The target is the plasmid stabilization system protein from Gracilinema caldarium: MNRDIVWSLDASDEFVEIILYITEHSGNNVARTIYEKIIKKIENLVDFPAIGRKVPELESVGNTEYYEIIESPWRIIYRYTENEVYIVSIIDGRRNIEEILYKKIIKGKIW

The starting antibody Fv, with VH and VL each numbered sequentially: VH: EVQLQQSGTVLARPGASVKMSCEASGYVFGIPIVHWVKQRPGQGLEWIGAIFQLFGQTSYIQKFKGKAKLTAVTSTTSVYMELSSLTNEDSAVYYCTLYRRKGGDYYWGQGTLVTVSA VL: EIVLTQSPVTLSVTPGDSVSLSCRASRDIGRNLHWFQQTSHESPRLLIKYADELDSGIPSRFSGSGSGTDFTLSINSVETEDFGMYFCQQRLVLRMTFGGGTKLEIK

Modelled complex:
């Protein structure tokens, strides 16, 4: 049980932007709570990486390697191996997820 | 425009510890993730680790776990790096740097020179 | 882990020459490769982001190319201010990995 959590640059930037937005609009205490919830769910993937579901938008184009877990309204997109959990993106689930993920894949910003 | 100001040159003896600072100014929306990089004289750049300034989450390369400790104070724009059990191998310039996706720029501190000698 | 290997280690040229610097990644990193310049004991300066996007304010004589594992920084007609160290950096993941650098020096 020695999986490392590896953050993509995009996911780390997206997480920071989400937390900064919440801090500005809801205050530091709310932001900390949401921060801790997201981190705890990601850490749980070390032991239970298959707990998420396959991302439907990527599955529809034949990509079955990506999974997601949810801290509403955010979808946390990831993939994993025996040694790593790779955090691909953290996206507001109310946005056009399909378009966002396709752009990342086409630009080579995720693996 | 963001500027990163680092603390001044440190002269230290083997076995000591030093703590250096990196302070951001001109940034209106907080400091997201601050990275620390080591450069020995005439050599390349080596990543030490990063800190998510707002809540203090850290990540280190294995080589620097136990050697370097990154901290931040949420009420300021300052982050700190402490190096412990200094040896001659720790003599280097240490940079802090951050990336702002909005604007697409890297911001680098001027570097802190650490010299360890008996 | 991602390892970046730069070549050559040193490149001696005369102002006006055109040169190419190589960076090879140990695994496919897509286009997640940045180039930095470091001159005169100053902090590194970003030149190229995402393999081929020129950073704001960087002269057009600099250009980048490549994807996957093989990347090139090109300088068309080297100027005296260009001499110094050049580093590639991967940004596929949060951890920053740098190449060992190429020293561009005057012949």
């Amino acid at each position: 049980m020695n999986r490392d959590i590896v953050w993509s640059l995009d996911a780390s930037d997206e997480f920071v932007e989400i937390i900064l937005y919440i801090t500005e609009h809801s205050g530091n205490n709310v932001a900390r709570t949401i921060y801790e919830k997201i981190i705890k769910k990601i850490e749980n993937l070390v032991d239970f990486p298959a707990i998420g579901r396959k991302v439907p938008e990527l599955e529809s184009v034949g990509n079955t390697e990506y999974y997601e877990i949810i801290e509403s309204p955010w979808r946390i997109i990831y993939r994993y191996t025996e040694n790593e959990v790779y955090i691909v993106s953290i996206i507001d689930g109310r946005r056009n997820i399909e378009e966002i993920l396709y752009k990342k894949i086409i630009k080579g910003k995720i693996w | 425009e963001v500027q990163l100001q680092q603390s001044g040159t440190v002269l230290a003896r083997p076995g000591a510890s030093v703590k250096m600072s990196c302070e951001a100014s001109g940034y209106v929306f907080g400091i997201p993730i601050v990275h620390w990089v080591k450069q020995r004289p005439g050599q390349g750049l080596e990543w030490i680790g990063a800190i998510f300034q707002l809540f203090g989450q850290t990540s280190y390369i294995q080589k620097f776990k136990g050697k370097a400790k990154l901290t931040a104070v949420t009420s300021t724009t300052s982050v700190y790096m402490e190096l412990s059990s200094l040896t001659n191998e720790d003599s280097a310039v240490y940079y802090c740097t951050l990336y702002r996706r909005k604007g697409g720029d890297y911001y680098w501190g001027q570097g802190t020179l650490v010299t360890v000698s008996a | 882990e991602i390892v970046l290997t730069q070549s050559p280690v040193t490149l001696s040229v005369t102002p006006g020459d055109s040169v190419s610097l190589s960076c090879r990644a140990s695994r496919d990193i897509g286009r997640n490769l940045h180039w930095f310049q470091q001159t005169s004991h100053e902090s590194p300066r970003l030149l190229i982001k995402y393999a081929d996007e020129l950073d704001s304010g960087i002269p057009s004589r600099f250009s980048g190319s490549g994807s996957g594992t093989d990347f090139t920084l090109s300088i068309n007609s080297v100027e005296t201010e260009d001499f110094g160290m050049y580093f590639c950096q991967q940004r596929l993941v949060l951890r920053m990995t740098f190449g060992g650098g190429t020293k561009l020096e005057i012949k």

Every structure and binding effect here is a model's prediction, not a measurement.

## VL N32E

Is VL N32E bad news for binding? No, the prediction is neither good nor bad, and the starting Fv remains the working design.

In CDR-L1, N32 hydrogen-bonds to the backbone of target G108. Glutamate gives up that bond and only grazes target G108 and K109, which suggests the bond is dispensable here.

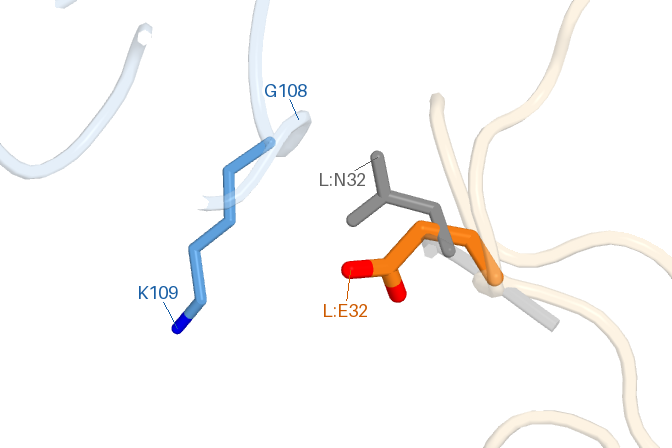
VL N32E beside target G108 and K109, with the old side chain in gray, the new one in orange and target residues in blue. Dashes in these pictures mark polar contacts in a single prediction; the text goes by what most predictions agree on, which may be fewer bonds.

## VH F55S and VL R27W

True or false: VH F55S with VL R27W weakens binding. True, the variant is predicted to bind far less well, and both mutations are dropped.

The VH F55 ring in CDR-H2 lies against target I19, A31, R32 and Y35, while VL R27 rests on target W111. The variant has no reliable bound structure. Serine plausibly leaves that helical patch uncovered, but the bulky tryptophan could also be responsible.

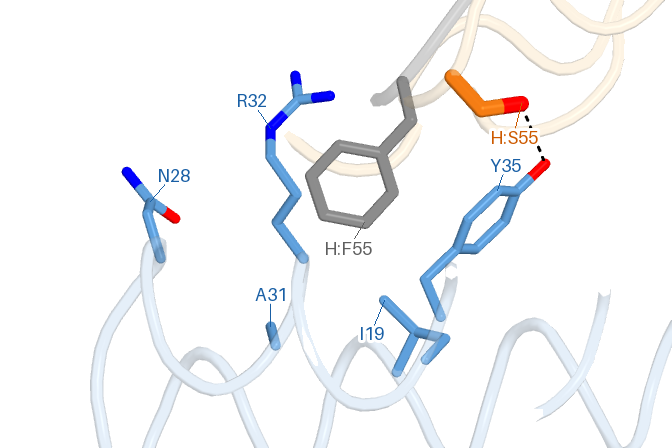
VH F55S with target I19, N28, A31, R32 and Y35.

## VL G30Q

Does VL G30Q favor or disfavor complex formation? Neither, by the prediction, so glycine stays.

This CDR-L1 glycine just brushes target G108, and glutamine makes fuller contact. Elsewhere, VH K65 gains a salt bridge with target D4, while VH Q57 loses its hydrogen bond to target Y35. The gains and the loss may cancel.

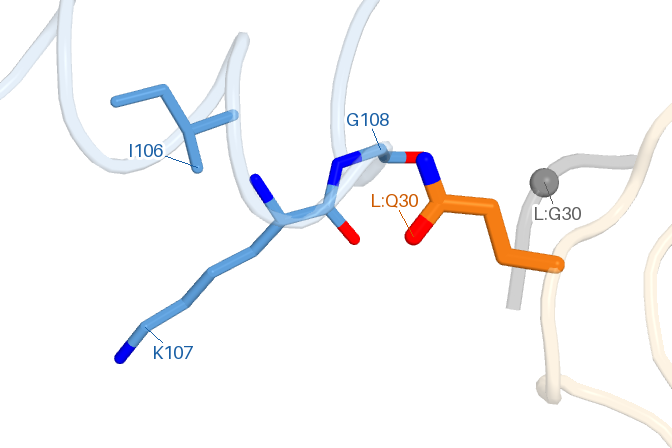
VL G30Q near target I106, K107 and G108.

## VH F52T and VL L94I

VH F52T with VL L94I: keep or toss? Toss, because predicted binding is far worse.

VH F52 sits against target V16. In CDR-L3, VL L94 touches target W7 and S12 and forms a backbone-to-backbone hydrogen bond with W7. The variant cannot be placed confidently on the target. Losing an aromatic ring could hurt, as could branching next to a paired backbone, but the effects cannot be separated.

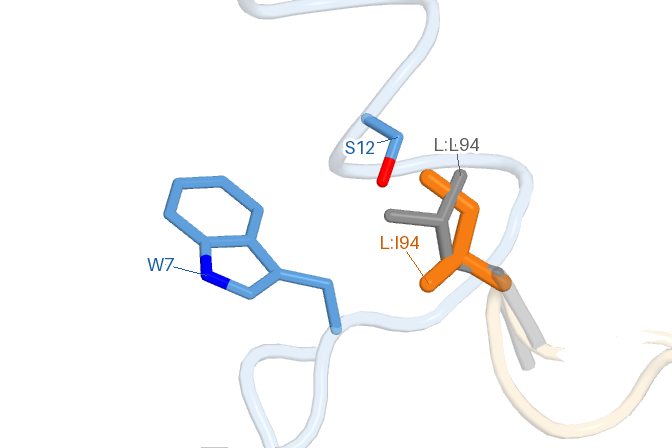
VL L94I with target W7 and S12.

## VH Q57F

Is VH Q57F worth synthesizing for tighter binding? Likely yes: predicted binding improves, and F57 joins the working design.

The CDR-H2 glutamine touches target Y35 and hydrogen-bonds to it. Phenylalanine keeps the contact, bonds to Y35 through its own backbone, and also reaches target W7 and I39. These aromatic and aliphatic neighbors probably suit a nonpolar ring better than an amide.

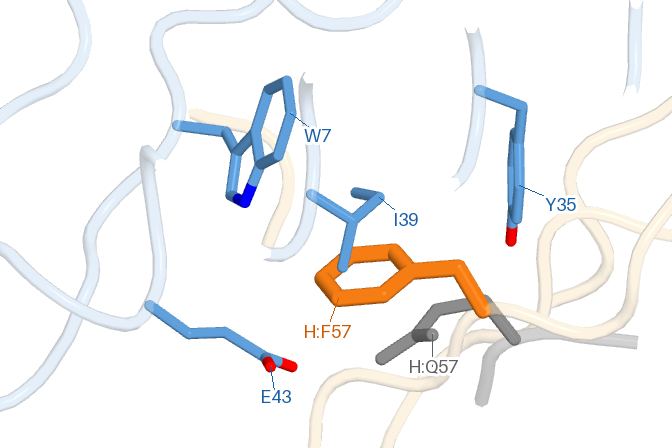
VH Q57F among target W7, Y35, I39 and E43.

## VL G30S

Does VL G30S spell trouble for binding? No, it is predicted to help, and the working design takes it on.

Glycine has no consistent target contact at this stage, whereas serine nestles against target G108. Glutamine reaches the same residue without benefit in the earlier variant, so contact alone does not explain the gain. A small side chain may steady the loop while needing little room.

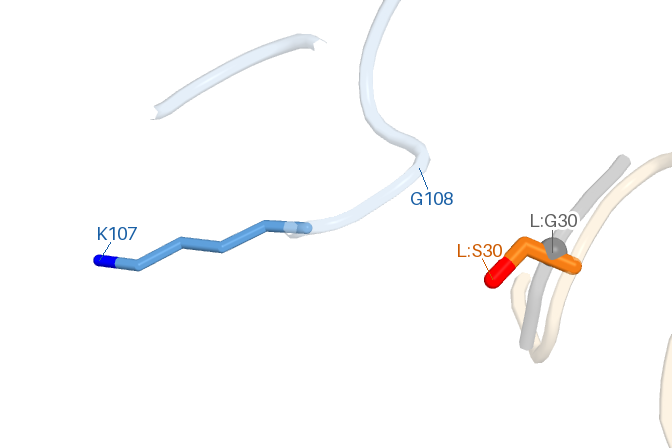
VL G30S beside target K107 and G108.

## VL L94T

True or false: VL L94T binds less well than the working design. True, and by a large predicted margin, so leucine stays.

Threonine keeps the backbone pairing with target W7 and adds hydrogen bonds to the W7 backbone and target S12. However, leucine's packing against both disappears. VH I31 also leaves target L20, and VH F57 loses its W7 contact and its bond to target Y35. Extra hydrogen bonds appear to be a poor trade for nonpolar packing here.

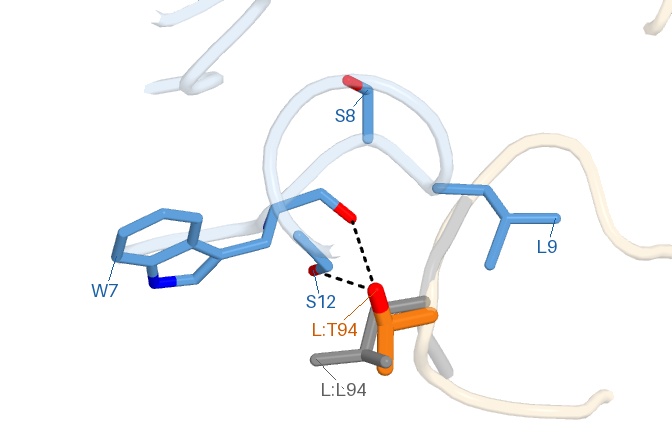
VL L94T with target W7, S8, L9 and S12.

## VL S30L and VL N32H

Is the complex favored or disfavored by VL S30L with VL N32H? It is strongly disfavored in the prediction, and neither is kept.

Leucine still meets target G108, but histidine loses asparagine's bond to that backbone. CDR-L3 loosens too, as VL L92, V93 and L94 lose contact with target K109, W7 and S12, respectively. Since N32E sheds the same bond harmlessly, added bulk disturbing the neighboring loop seems the likelier cause, though either mutation could be responsible.

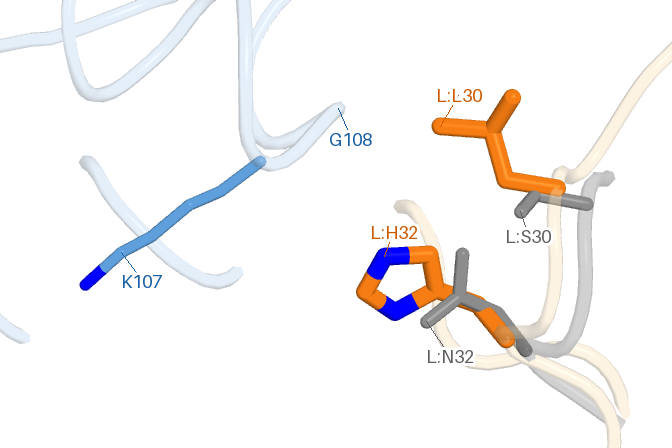
VL S30L and N32H near target K107 and G108.

## VH G56M and VL R27E

Should VH G56M with VL R27E be kept or tossed? Tossed, since modelled binding worsens.

VH position 56 only skims target Y35 with either residue. At VL position 27, the shorter glutamate loses most of arginine's contact with target W111, and an aromatic face generally prefers a positive neighbor. VH F52 gains target L20 and VL V93 gains target S8, but VH I31 loses L20, VL L92 loses target K109, and VH F57 loses its bond to target Y35. Neither mutation can be blamed alone.

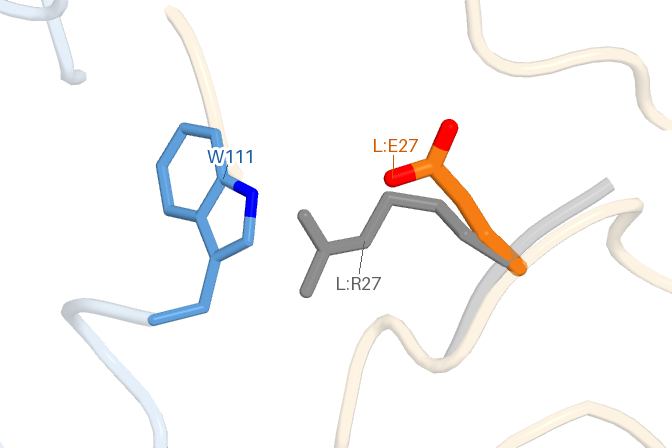
VL R27E beside target W111.

## VH I33E and VL V93I

Is VH I33E with VL V93I worth making for a tighter complex? Probably, as it is expected to bind better. Both mutations enter the working design.

In CDR-H1, I33 touches target S12 and V16, while glutamate finds no lasting partner. VL I93 keeps valine's contacts with target V6, W7 and W111, and its extra carbon may fill that space better. Meanwhile, VH I31 and L54 settle onto target V16, and VH F57 reaches target F15. The benefit could come from either mutation or both.

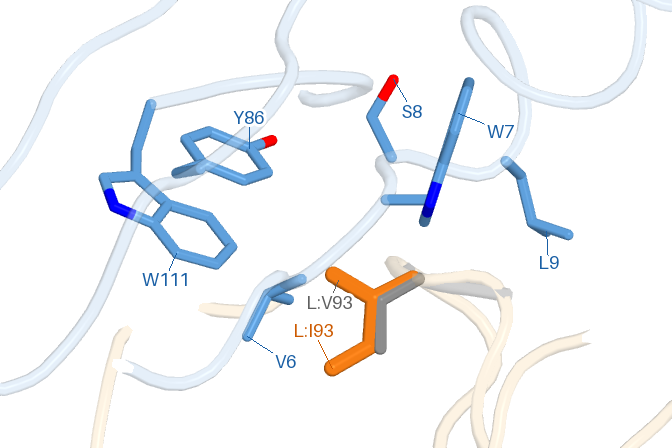
VL V93I with nearby target residues, including V6, W7 and W111.

## VH G56D

Is VH G56D bad news for the complex? No, nor is it good news: computed binding is about the same, and glycine remains.

Aspartate, like glycine, makes only glancing contact with target Y35. This CDR-H2 position seems too peripheral for the new charge to matter.

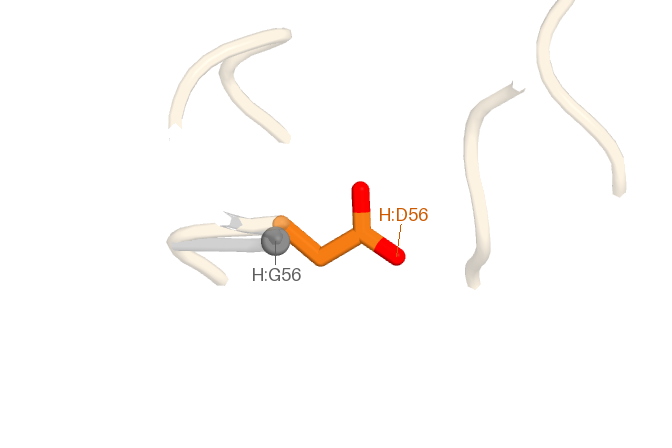
VH G56D, with no target residue close enough to be drawn.

## VL S30L and VL L92W

True or false: VL S30L with VL L92W falls short of the working design. True, predicted binding is weaker, so both are set aside.

VL position 30 still touches target G108. VL W92 retains leucine's contacts with target K109 and W111, adds G108, and hydrogen-bonds to the G108 and K109 backbones, but loses the backbone pairing with target L9. VL I93 also loses target W7, and VL R95 its bond to the target I5 backbone. CDR-L3 may be pulled off the target strand, although S30L could share the blame.

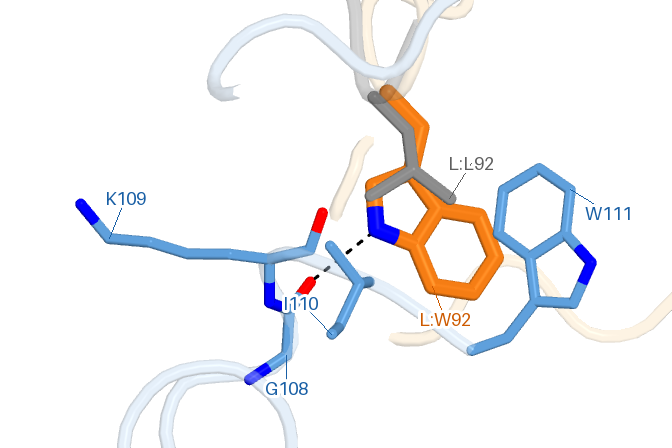
VL L92W with target G108, K109, I110 and W111.

## VH F55Y

Does VH F55Y make complex formation more or less favorable? Neither, as predicted binding hardly moves. Phenylalanine stays.

Tyrosine preserves the contacts with target I19, A31, R32 and Y35, and swaps packing against target N28 for hydrogen bonds to target T23 and N28. The ring seems to do the work, with the new bonds perhaps only repaying the cost of taking a hydroxyl out of water.

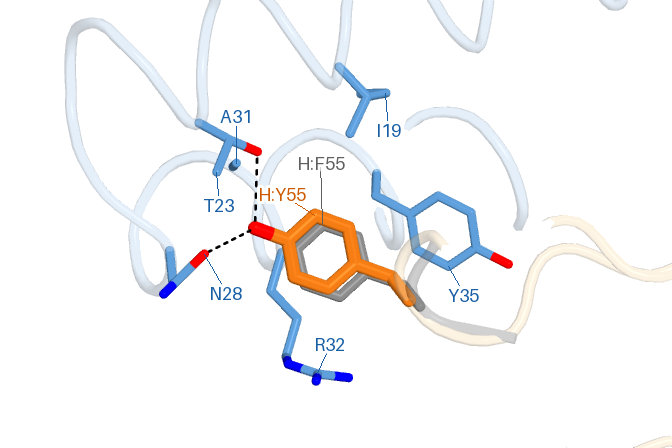
VH F55Y among target I19, T23, N28, A31, R32 and Y35.

## VL L94Y

VL L94Y: keep or toss, binding-wise? Toss, as it is expected to bind worse.

Tyrosine holds leucine's backbone bond to target W7 and its contacts with target W7 and S12, so local contacts do not explain the drop. Farther away, VH I31 and L54 lose target V16, and VH F57 loses target F15. The larger ring may nudge VH away from that helix.

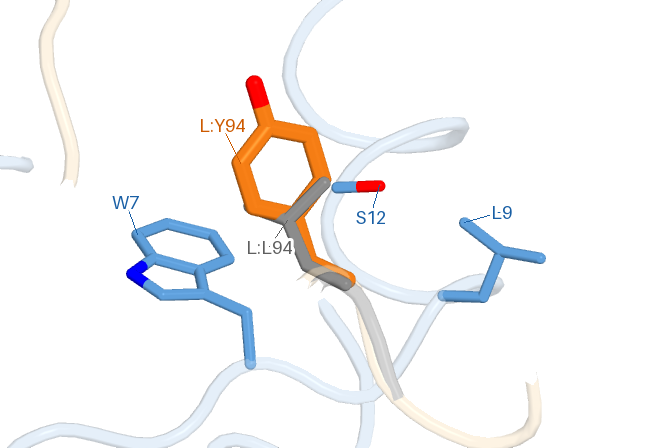
VL L94Y with target W7, L9 and S12.

## VL R91G

If tighter binding is the goal, is VL R91G worth synthesizing? No, it is predicted to bind far worse, and arginine is retained.

Both residues barely reach target L9. Yet with glycine, VL I93 loses target W7, VL L94 loses target S12, and VL R95 loses its bond to the target I5 backbone. Arginine probably supports the shape of CDR-L3, which a flexible glycine would relax.

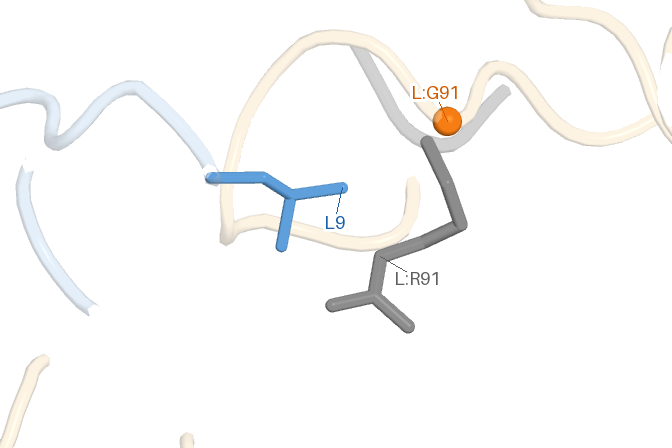
VL R91G beside target L9.

## The final design

The best design carries VH I33E and Q57F with VL G30S and V93I. It has a confidently modelled interface and is predicted to bind far better than the start.

Its sequence: VH: EVQLQQSGTVLARPGASVKMSCEASGYVFGIPEVHWVKQRPGQGLEWIGAIFQLFGFTSYIQKFKGKAKLTAVTSTTSVYMELSSLTNEDSAVYYCTLYRRKGGDYYWGQGTLVTVSA VL: EIVLTQSPVTLSVTPGDSVSLSCRASRDISRNLHWFQQTSHESPRLLIKYADELDSGIPSRFSGSGSGTDFTLSINSVETEDFGMYFCQQRLILRMTFGGGTKLEIK

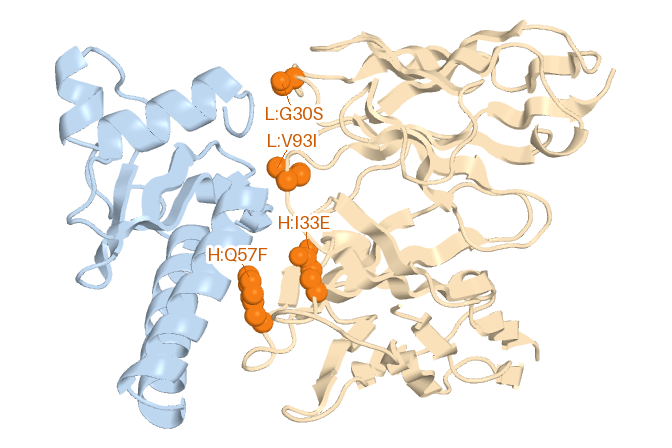
The final complex, with the target in pale blue, the binder in pale orange and the side chains that differ from the start as orange spheres.

## What this target wants

On the target's helices, the predictions favor broad nonpolar coverage. VH I31, F52 and L54 gather around target V16. VH position 55 takes either phenylalanine or tyrosine, and phenylalanine at VH position 57 spans target W7, F15, V16, Y35 and I39.

Along the target's N-terminal strand, they favor an aliphatic CDR-L3. VL L92 and L94 pair their backbones with target L9 and W7, VL I93 packs between them, and VL R91 appears to brace the loop. Near the target's tail, the favored arrangement has VL R27 on W111 and a small serine at VL position 30 against G108. Salt bridges link VH K65 and VL R95 to target D4, and VH R101 to target D10, though no variant tests them directly.

The predictions discourage a small polar or bulky aromatic residue at VL position 94, glycine at VL position 91, and enlarging VL positions 30 and 32 together. Above all, they favor preserving nonpolar packing and backbone pairing over adding side-chain hydrogen bonds.